The target is an HTH arsR-type domain-containing protein from Eubacteriales.

Target sequence: MNELENLKQLEDEFKECRPVLTAIGDETRQLIILSLSKGSYPGMRVGEISRRTNLSRPAVSHHLKILKEAKIVNVVKQGTMNFYHINNPKKSGLVLMKALFSHLEEFMVDCWKMNLDETEI

Starting binder sequence: MSRKERGMLAVILFVKAMQKKPPEKMSKKEAKKLASGFRKIMKYFEGEEEEDDEEIDEVLEEFEELLEELEN

A model of the two together, with the target as the first chain:
């Protein structure tokens, strides 16, 4: 795989990660994430999240939609109730970030090796 | 602090560092720390052993130090 293909892959991975970075980068959503992280499966309803964060129910619902679209949280339905929880890391947007940053780290290590040893890449 | 809470806090600190200094302005050392730290976070989410708690606590400390440097 040549350098142009590697750079293009990194660019595509950054584009895919941007919604995840934006979703997690909001201070209000960070409070929600940490609240959900304290809970047990199947998760918390909007009312519980609202009480724990001191946010209105509409604000919580808005932020949960953003987190769900970024695949950071998921929802489980039990009857008419919706329970929100932190998504399985293997199915979440965090997987895209893992691939990107592992690939970037390898690229940077390989560039350093090119100055000392050019056996690979 | 619970295992899940540790992991998500580390993710939040990672994102905060990225917001403080754009990736294109990061040094190779900073980028390597963040990439290595994030890989440890993902391993922590997949791991089942208490020994990983020490590794993730080290990541938390490294990211907090980075954020303090970026605030100054």
């Amino acid at each position: 795989m040549n350098e142009l293909e590697n750079l293009k892959q990194l660019e595509d991975e950054f584009k895919e990660c941007r919604p995840v970075l934006t979703a997690i980068g909001d201070e209000t959503r960070q409070l929600i994430i940490l609240s959900l992280s304290k809970g047990s499966y199947p998760g918390m309803r909007v009312g519980e999240i609202s009480r724990r964060t001191n946010l209105s129910r509409p604000a919580v619902s808005h932020h949960l939609k953003i987190l769900k679209e970024a695949k950071i949280v998921n929802v489980v339905k039990q009857g008419t109730m919706n329970f929100y929880h932190i998504n399985n890391p293997k199915k979440s947007g965090l997987v895209l970030m893992k691939a990107l940053f592992s690939h970037l780290e390898e690229f940077m290590v390989d560039c350093w090796k090119m100055n000392l040893d050019e056996t690979e890449i | 602090m619970s295992r899940k809470e540790r992991g998500m806090l580390a993710v939040i600190l990672f994102v905060k560092a990225m917001q403080k200094k754009p990736p294109e302005k990061m040094s190779k050392k900073e980028a390597k720390k963040l990439a290595s730290g994030f890989r440890k976070i993902m391993k922590y989410f997949e791991g089942e052993e208490e020994e990983d708690d020490e590794e993730i606590d080290e990541v938390l400390e490294e990211f907090e130090e980075l954020l303090e440097e970026l605030e100054n």

All structures and effects on binding described here come from computation, and none has been measured in an experiment.

The first trial changes binder isoleucine 12 to threonine, and the variant is predicted to bind far more loosely than the starting design. Ile12, in the binder's first helix, rests against target Gln30 and Leu34, whereas the threonine variant cannot be placed on the target with confidence. Threonine keeps the branched shape but is smaller and carries a hydroxyl, which suggests that this site needs more nonpolar surface than it can supply. The starting design remains the parent sequence, the best design so far, on which the next trial is built.

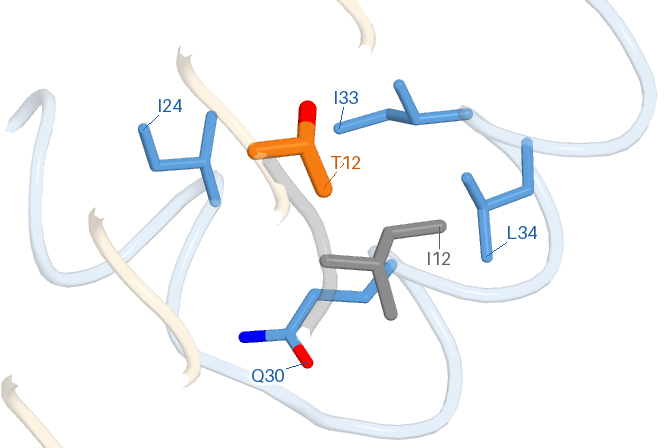
Binder isoleucine 12 to threonine, with the old side chain in gray, the new one in orange, and target Ile24, Gln30, Ile33 and Leu34 in blue. The close-ups each come from a single predicted structure, whose polar contacts are dashed; the discussion ignores those that don't recur across predictions.

Relative to the parent sequence, a variant combining lysine 4 to glutamine with lysine 16 to arginine is predicted to bind better. Both positions lie in the first helix. Lys4 only leans on target Ser37, while Gln4 also hydrogen bonds to that residue's backbone and reaches target Ile86. Lys16 grazes target Gln30, while Arg16 lies against it and forms a hydrogen bond. The amide and guanidinium groups plausibly suit these uncharged polar partners, although their contributions cannot be separated here. Both substitutions are carried forward.

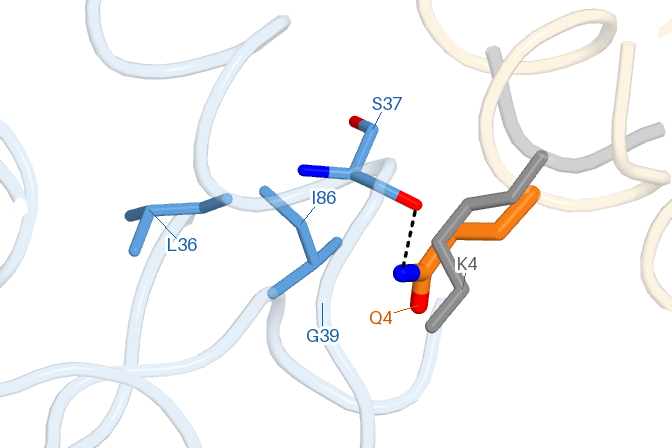
Binder lysine 4 to glutamine, beside target Leu36, Ser37, Gly39 and Ile86.

With leucine 9 to lysine, the modelled complex seems about as tightly bound as before. Leu9, in the first helix, sits against target Leu34, and lysine keeps only a faint contact there. This packing apparently contributes little, and the substitution is not retained.

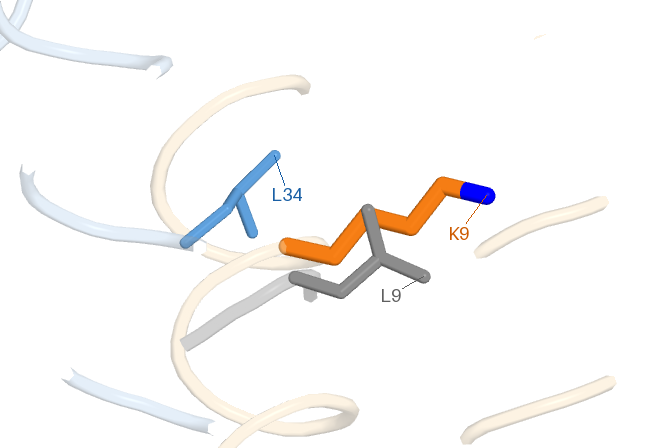
Binder leucine 9 to lysine, next to target Leu34.

The predicted affinity conferred by isoleucine 12 to tryptophan together with arginine 39 to glutamine falls far below that of the parent sequence. In the parent, Ile12 nestles among target Gln30, Ile33 and Leu34, and Arg39, in the second helix, forms a salt bridge with target Glu105. No reliable bound arrangement emerges for the variant. The indole ring may be too bulky for its site, and glutamine lacks the charge for a salt bridge, but this trial cannot apportion the loss. Neither substitution is kept.

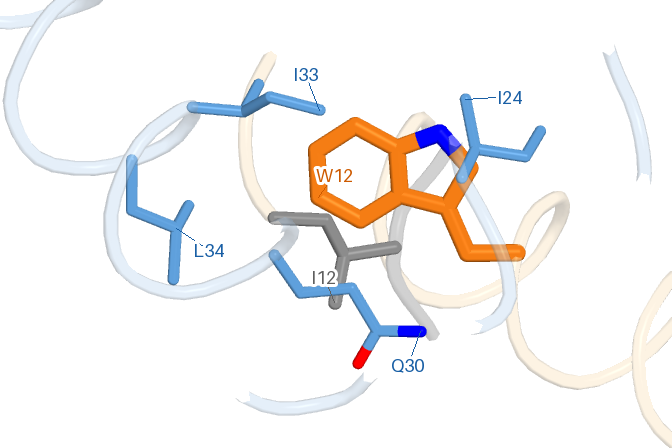
Binder isoleucine 12 to tryptophan, among target Ile24, Gln30, Ile33 and Leu34.

Pairing glutamine 4 to isoleucine with isoleucine 12 to tyrosine pushes predicted binding sharply downward. The binder's placement is again uncertain, and the pair is discarded. An isoleucine side chain cannot reproduce the hydrogen bond from Gln4 to the backbone of target Ser37, and tyrosine brings a large ring to the site beside target Ile33 and Leu34. Taken together, the threonine, tryptophan and tyrosine variants suggest that position 12 prefers a medium-sized aliphatic residue, though only threonine is tested alone.

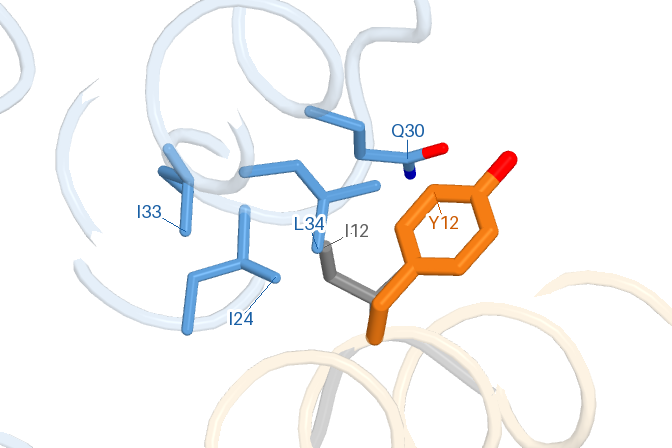
Binder isoleucine 12 to tyrosine, with the variant laid onto the earlier design's pose near target Ile24, Gln30, Ile33 and Leu34.

Glutamate 46 to aspartate gives a design that is computed to be practically indistinguishable from the parent sequence. Either residue forms a salt bridge from the second helix to target Lys98, so the interaction appears to tolerate a side chain shorter by one methylene group. Glu46 stays.

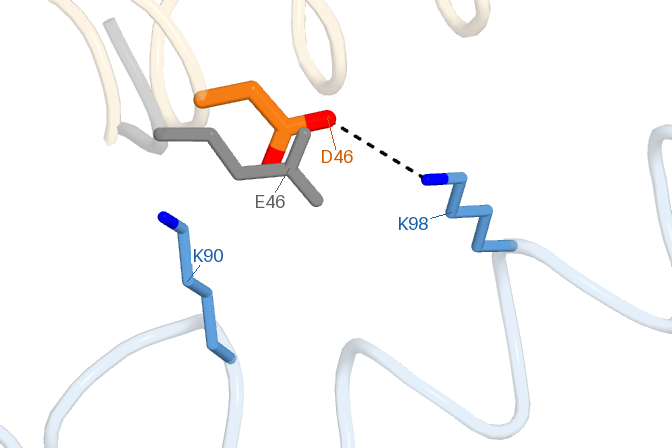
Binder glutamate 46 to aspartate, with target Lys90 and Lys98.

Compared with the parent sequence, valine 15 to isoleucine is expected to bind worse. Val15, in the first helix, contacts target Ile24. Isoleucine keeps that contact and adds target Met97, but binder Met8 loses its contact with target Ser37. The extra methyl group may disturb the seating of the helix, so that a local gain costs packing further along. Valine is retained.

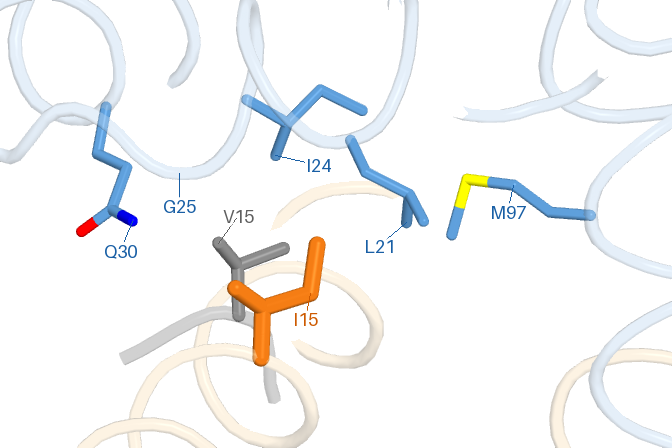
Binder valine 15 to isoleucine, surrounded by target Leu21, Ile24, Gly25, Gln30 and Met97.

With arginine 39 to threonine, the complex is predicted to hold together about as tightly. The salt bridge from Arg39 to target Glu105 gives way to a hydrogen bond from threonine to the same residue. A neutral donor therefore seems sufficient, which makes tryptophan the likelier cause of the earlier loss when positions 12 and 39 change together. The parent sequence keeps Arg39.

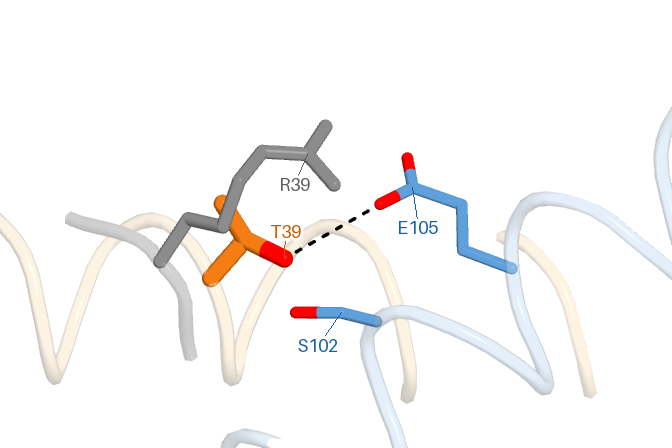
Binder arginine 39 to threonine, near target Ser102 and Glu105.

The computed affinity with glutamine 4 to lysine and valine 15 to isoleucine trails that of the parent sequence by a wide margin. In the parent, Gln4 engages target Ser37 and Ile86 and Val15 meets target Ile24, but the variant has no dependable docking geometry. Because Ile15 alone is less damaging, the return to lysine appears to add to the loss, which supports a contribution from Gln4, at least in this background. Neither change is adopted.

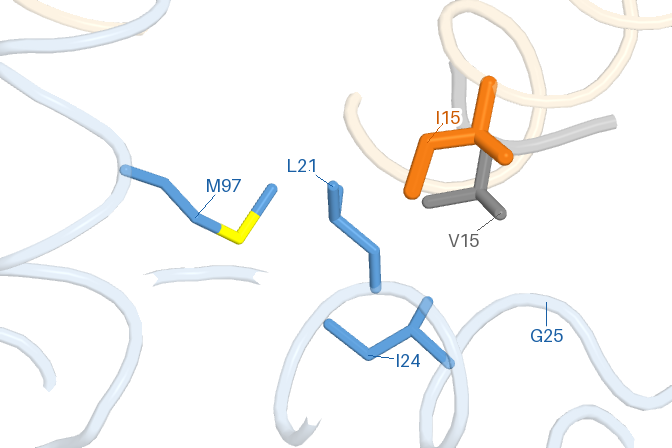
Binder valine 15 to isoleucine, with target Leu21, Ile24, Gly25 and Met97.

Changing binder phenylalanine 14 to alanine drives predicted binding strongly upward. The ring projects from the first helix onto target Met97 and Phe101, whereas alanine makes no lasting contact with the target. The gains lie elsewhere: binder Val15 reaches target Met97, binder Met18 reaches target Leu21, and binder Pro23 meets the target's own Phe14, although binder Lys28 parts from target Trp112. A reasonable inference is that the bulky ring holds the surfaces apart and that its removal lets neighbouring residues settle closer. Ala14 enters the parent sequence.

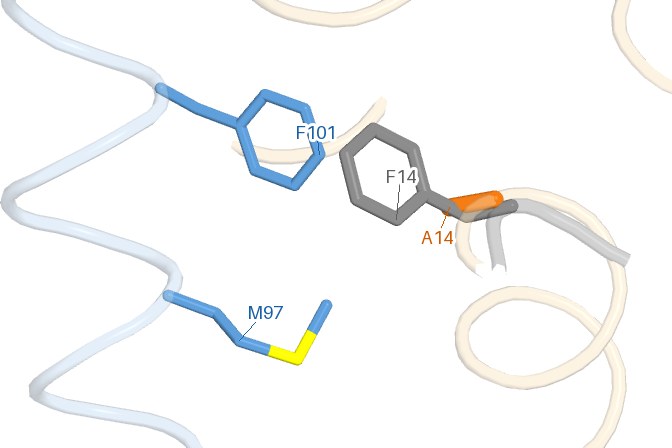
Binder phenylalanine 14 to alanine, opposite target Met97 and Phe101.

Glutamine 4 to glutamate is predicted to give a much looser complex than the parent sequence. Glu4 merely brushes target Ser37, losing both the backbone hydrogen bond and the contact with target Ile86, and binder Met8 also comes away from Ser37. The two side chains are nearly the same shape, so the likely cause is the exchange of a neutral amide for a negatively charged group that cannot donate a hydrogen bond. Gln4 is kept.

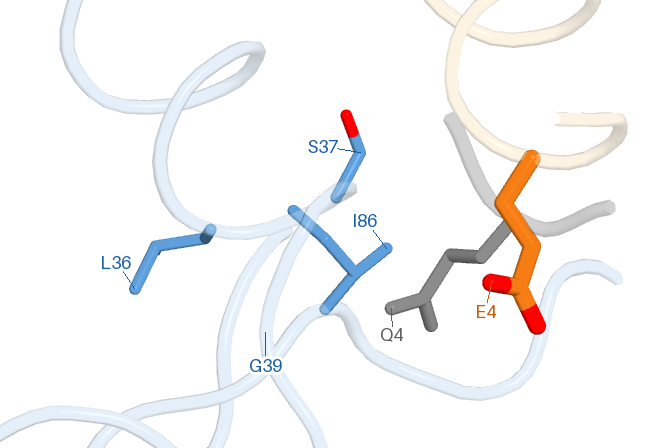
Binder glutamine 4 to glutamate, beside target Leu36, Ser37, Gly39 and Ile86.

Relative to the parent sequence, phenylalanine 45 to leucine is modelled as binding better. Phe45, in the second helix, covers target Pro89 and Leu94. Leucine touches only Pro89, which the adjacent binder Glu46 now also reaches, while binder Gln4 loses its hydrogen bond to target Ser37. A smaller hydrophobic residue may let this end of the helix fit the target loop well enough to outweigh those losses. Leu45 is carried forward.

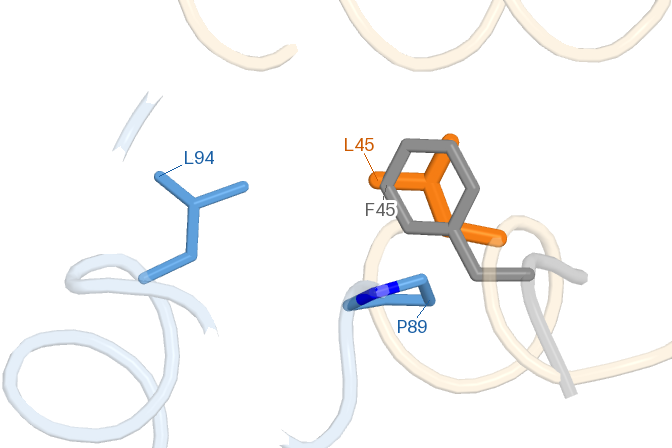
Binder phenylalanine 45 to leucine, with target Pro89 and Leu94.

With lysine 20 to valine and glutamate 30 to glutamine, the modelled complex seems far more loosely bound. Neither Lys20, in the first helix, nor Glu30, in the second, has a persistent partner on the target, yet the variant cannot be docked with confidence. The contacts do not explain this result, and both substitutions are dropped.

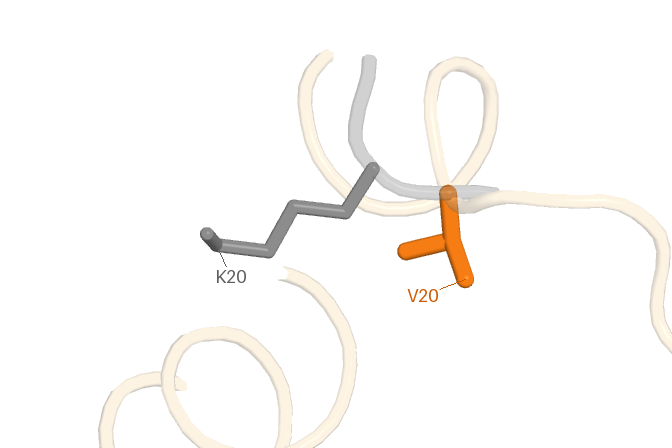
Binder lysine 20 to valine, with no target residue close enough to be drawn.

The expected affinity conferred by alanine 31 to valine roughly equals that of the parent sequence. Ala31, in the second helix, only just reaches target Leu104, while valine packs against both Leu104 and Met108. The added hydrophobic contact brings no evident benefit, and alanine remains.

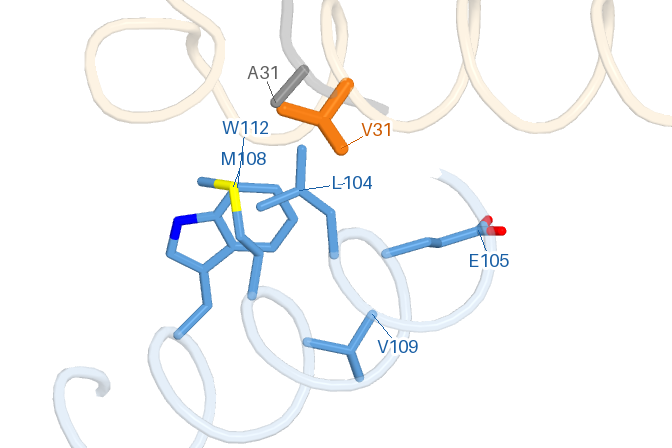
Binder alanine 31 to valine, near target Leu104, Glu105, Met108, Val109 and Trp112.

Together, valine 11 to phenylalanine and lysine 25 to arginine send predicted binding steeply downward. Val11, in the first helix, touches target Leu94, and phenylalanine extends to Ile24 and Met97 as well. Binder Gln4 regains its hydrogen bond and binder Ala31 meets target Met108, but binder Val15 and Ala35 lose their contacts with target Met97 and Phe101, respectively. Loop position 25 has no stable target contact with either side chain, so crowding by the ring is the more plausible cause, although it is not isolated. The pair is not retained.

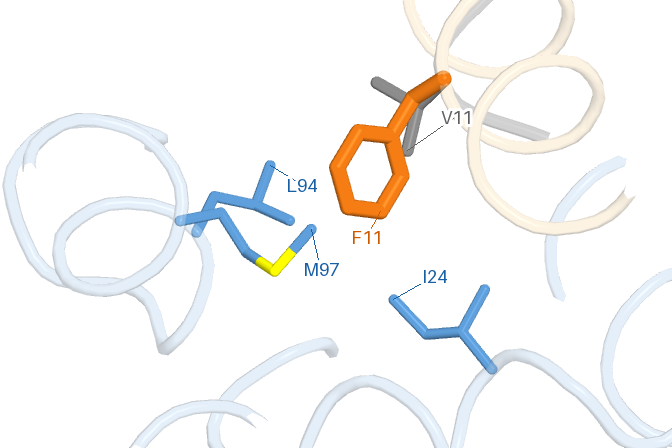
Binder valine 11 to phenylalanine, among target Ile24, Leu94 and Met97.

Proline 23 to isoleucine combined with methionine 42 to valine is computed to bind far more loosely than the parent sequence. The binder shifts on the target: loop residue 23 moves from target Phe14 to Met108 and Trp112, and residue 42, in the second helix, moves from target Leu94 and Lys98 to Phe101 and Ser102. Even the distant binder Gln4 leaves target Ser37 and Ile86 for Asn88 and Pro89. Proline's rigidity, methionine's reach, or both may help maintain the original alignment, and both residues are kept.

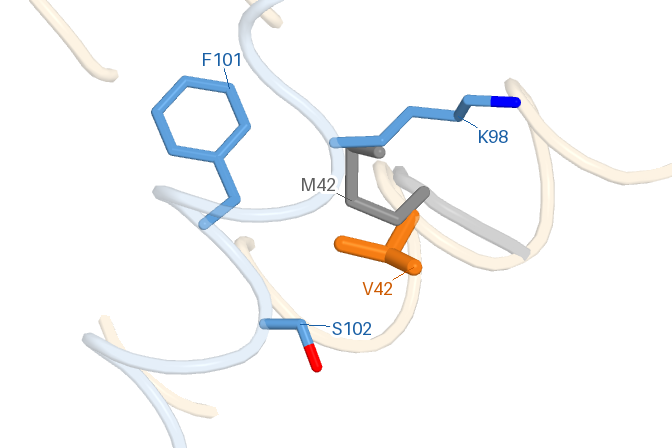
Binder methionine 42 to valine, with the old binder laid onto the new pose beside target Lys98, Phe101 and Ser102.

Set against the parent sequence, glutamate 49 to aspartate is predicted to bind about the same. This loop position makes no sustained contact with the target in either form, and its charge is conserved. The parent sequence is unchanged.

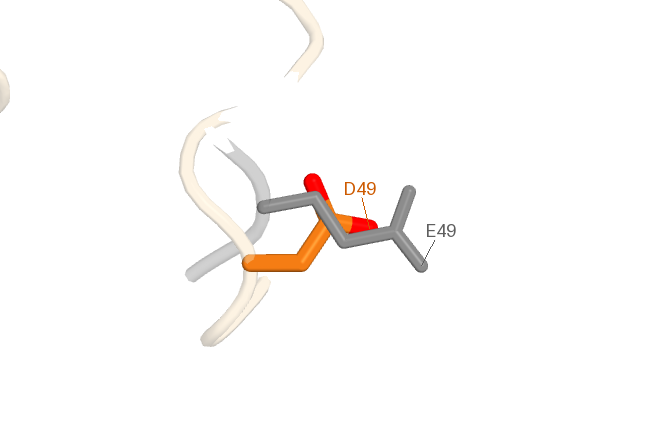
Binder glutamate 49 to aspartate, with no target residue near enough to appear.

With lysine 28 to valine, the computed complex seems about as tightly bound. This second-helix position trades a glancing contact with target Lys113 for an equally light one with Met108, while binder Leu9 separates from target Leu34. The result agrees with the earlier indication that Leu9 packing matters little. Lys28 stays.

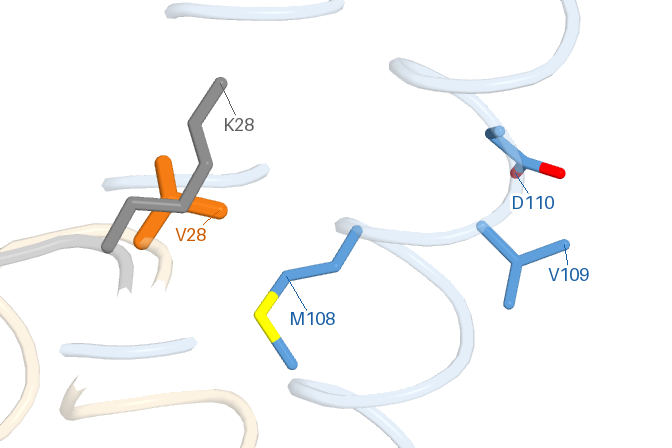
Binder lysine 28 to valine, near target Met108, Val109 and Asp110.

The predicted affinity conferred by proline 23 to aspartate trails that of the parent sequence. Pro23 lies against target Phe14, whereas aspartate finds no steady partner, and the return of the hydrogen bond from binder Gln4 to target Ser37 does not compensate. Both variants that replace Pro23 lose its contact with Phe14, suggesting that the rigid, nonpolar ring suits this aromatic surface. Proline is retained.

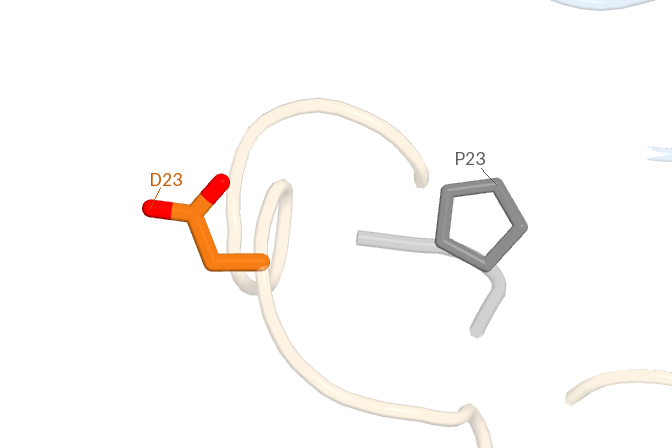
Binder proline 23 to aspartate, with the old binder laid onto the new pose and no target residue close enough to be drawn.

The best design overall carries lysine 4 to glutamine, phenylalanine 14 to alanine, lysine 16 to arginine and phenylalanine 45 to leucine. It is predicted to bind far better than the starting design, and its interface is modelled with confidence.

Final binder sequence: MSRQERGMLAVILAVRAMQKKPPEKMSKKEAKKLASGFRKIMKYLEGEEEEDDEEIDEVLEEFEELLEELEN

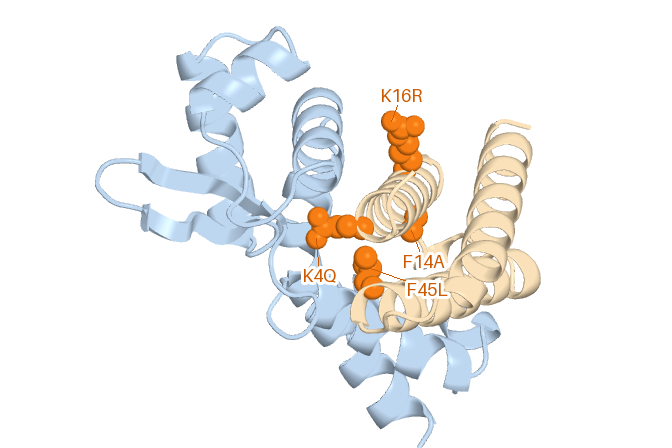
The whole final complex, with the target in pale blue, the binder in pale orange and the side chains that differ from the start as orange spheres.

Against this target, the predictions favor two helices presenting a closely fitted hydrophobic face. On the first, binder Met8, Val11, Ile12, Val15 and Met18 cover a surface that includes target Leu21, Ile24, Ile33, Leu34, Leu94 and Met97, with isoleucine preferred at position 12 and compact valines at 11 and 15. On the second, binder Leu34, Ala35, Phe38 and Met42 meet the target helix bearing Leu94, Met97, Lys98 and Phe101, although none is tested individually. Alanine at position 14 and leucine at 45 are favored over phenylalanine, and proline at 23 supplies the contact with target Phe14.

Around this core, the favored design places a neutral amide at position 4 beside target Ser37 and Ile86, arginine at 16 for target Gln30, a hydrogen-bond donor at 39 for target Glu105, and an acidic residue at 46 for target Lys98. The predictions argue against threonine at 12, extra bulk at 15 and negative charge at 4 or 23. Paired substitutions also caution, less directly, against aromatic rings at 11 or 12 and against replacing binder Lys20 and Glu30 together. Throughout, predicted binding appears to depend more on how the whole binder sits than on how much of the target any one side chain touches.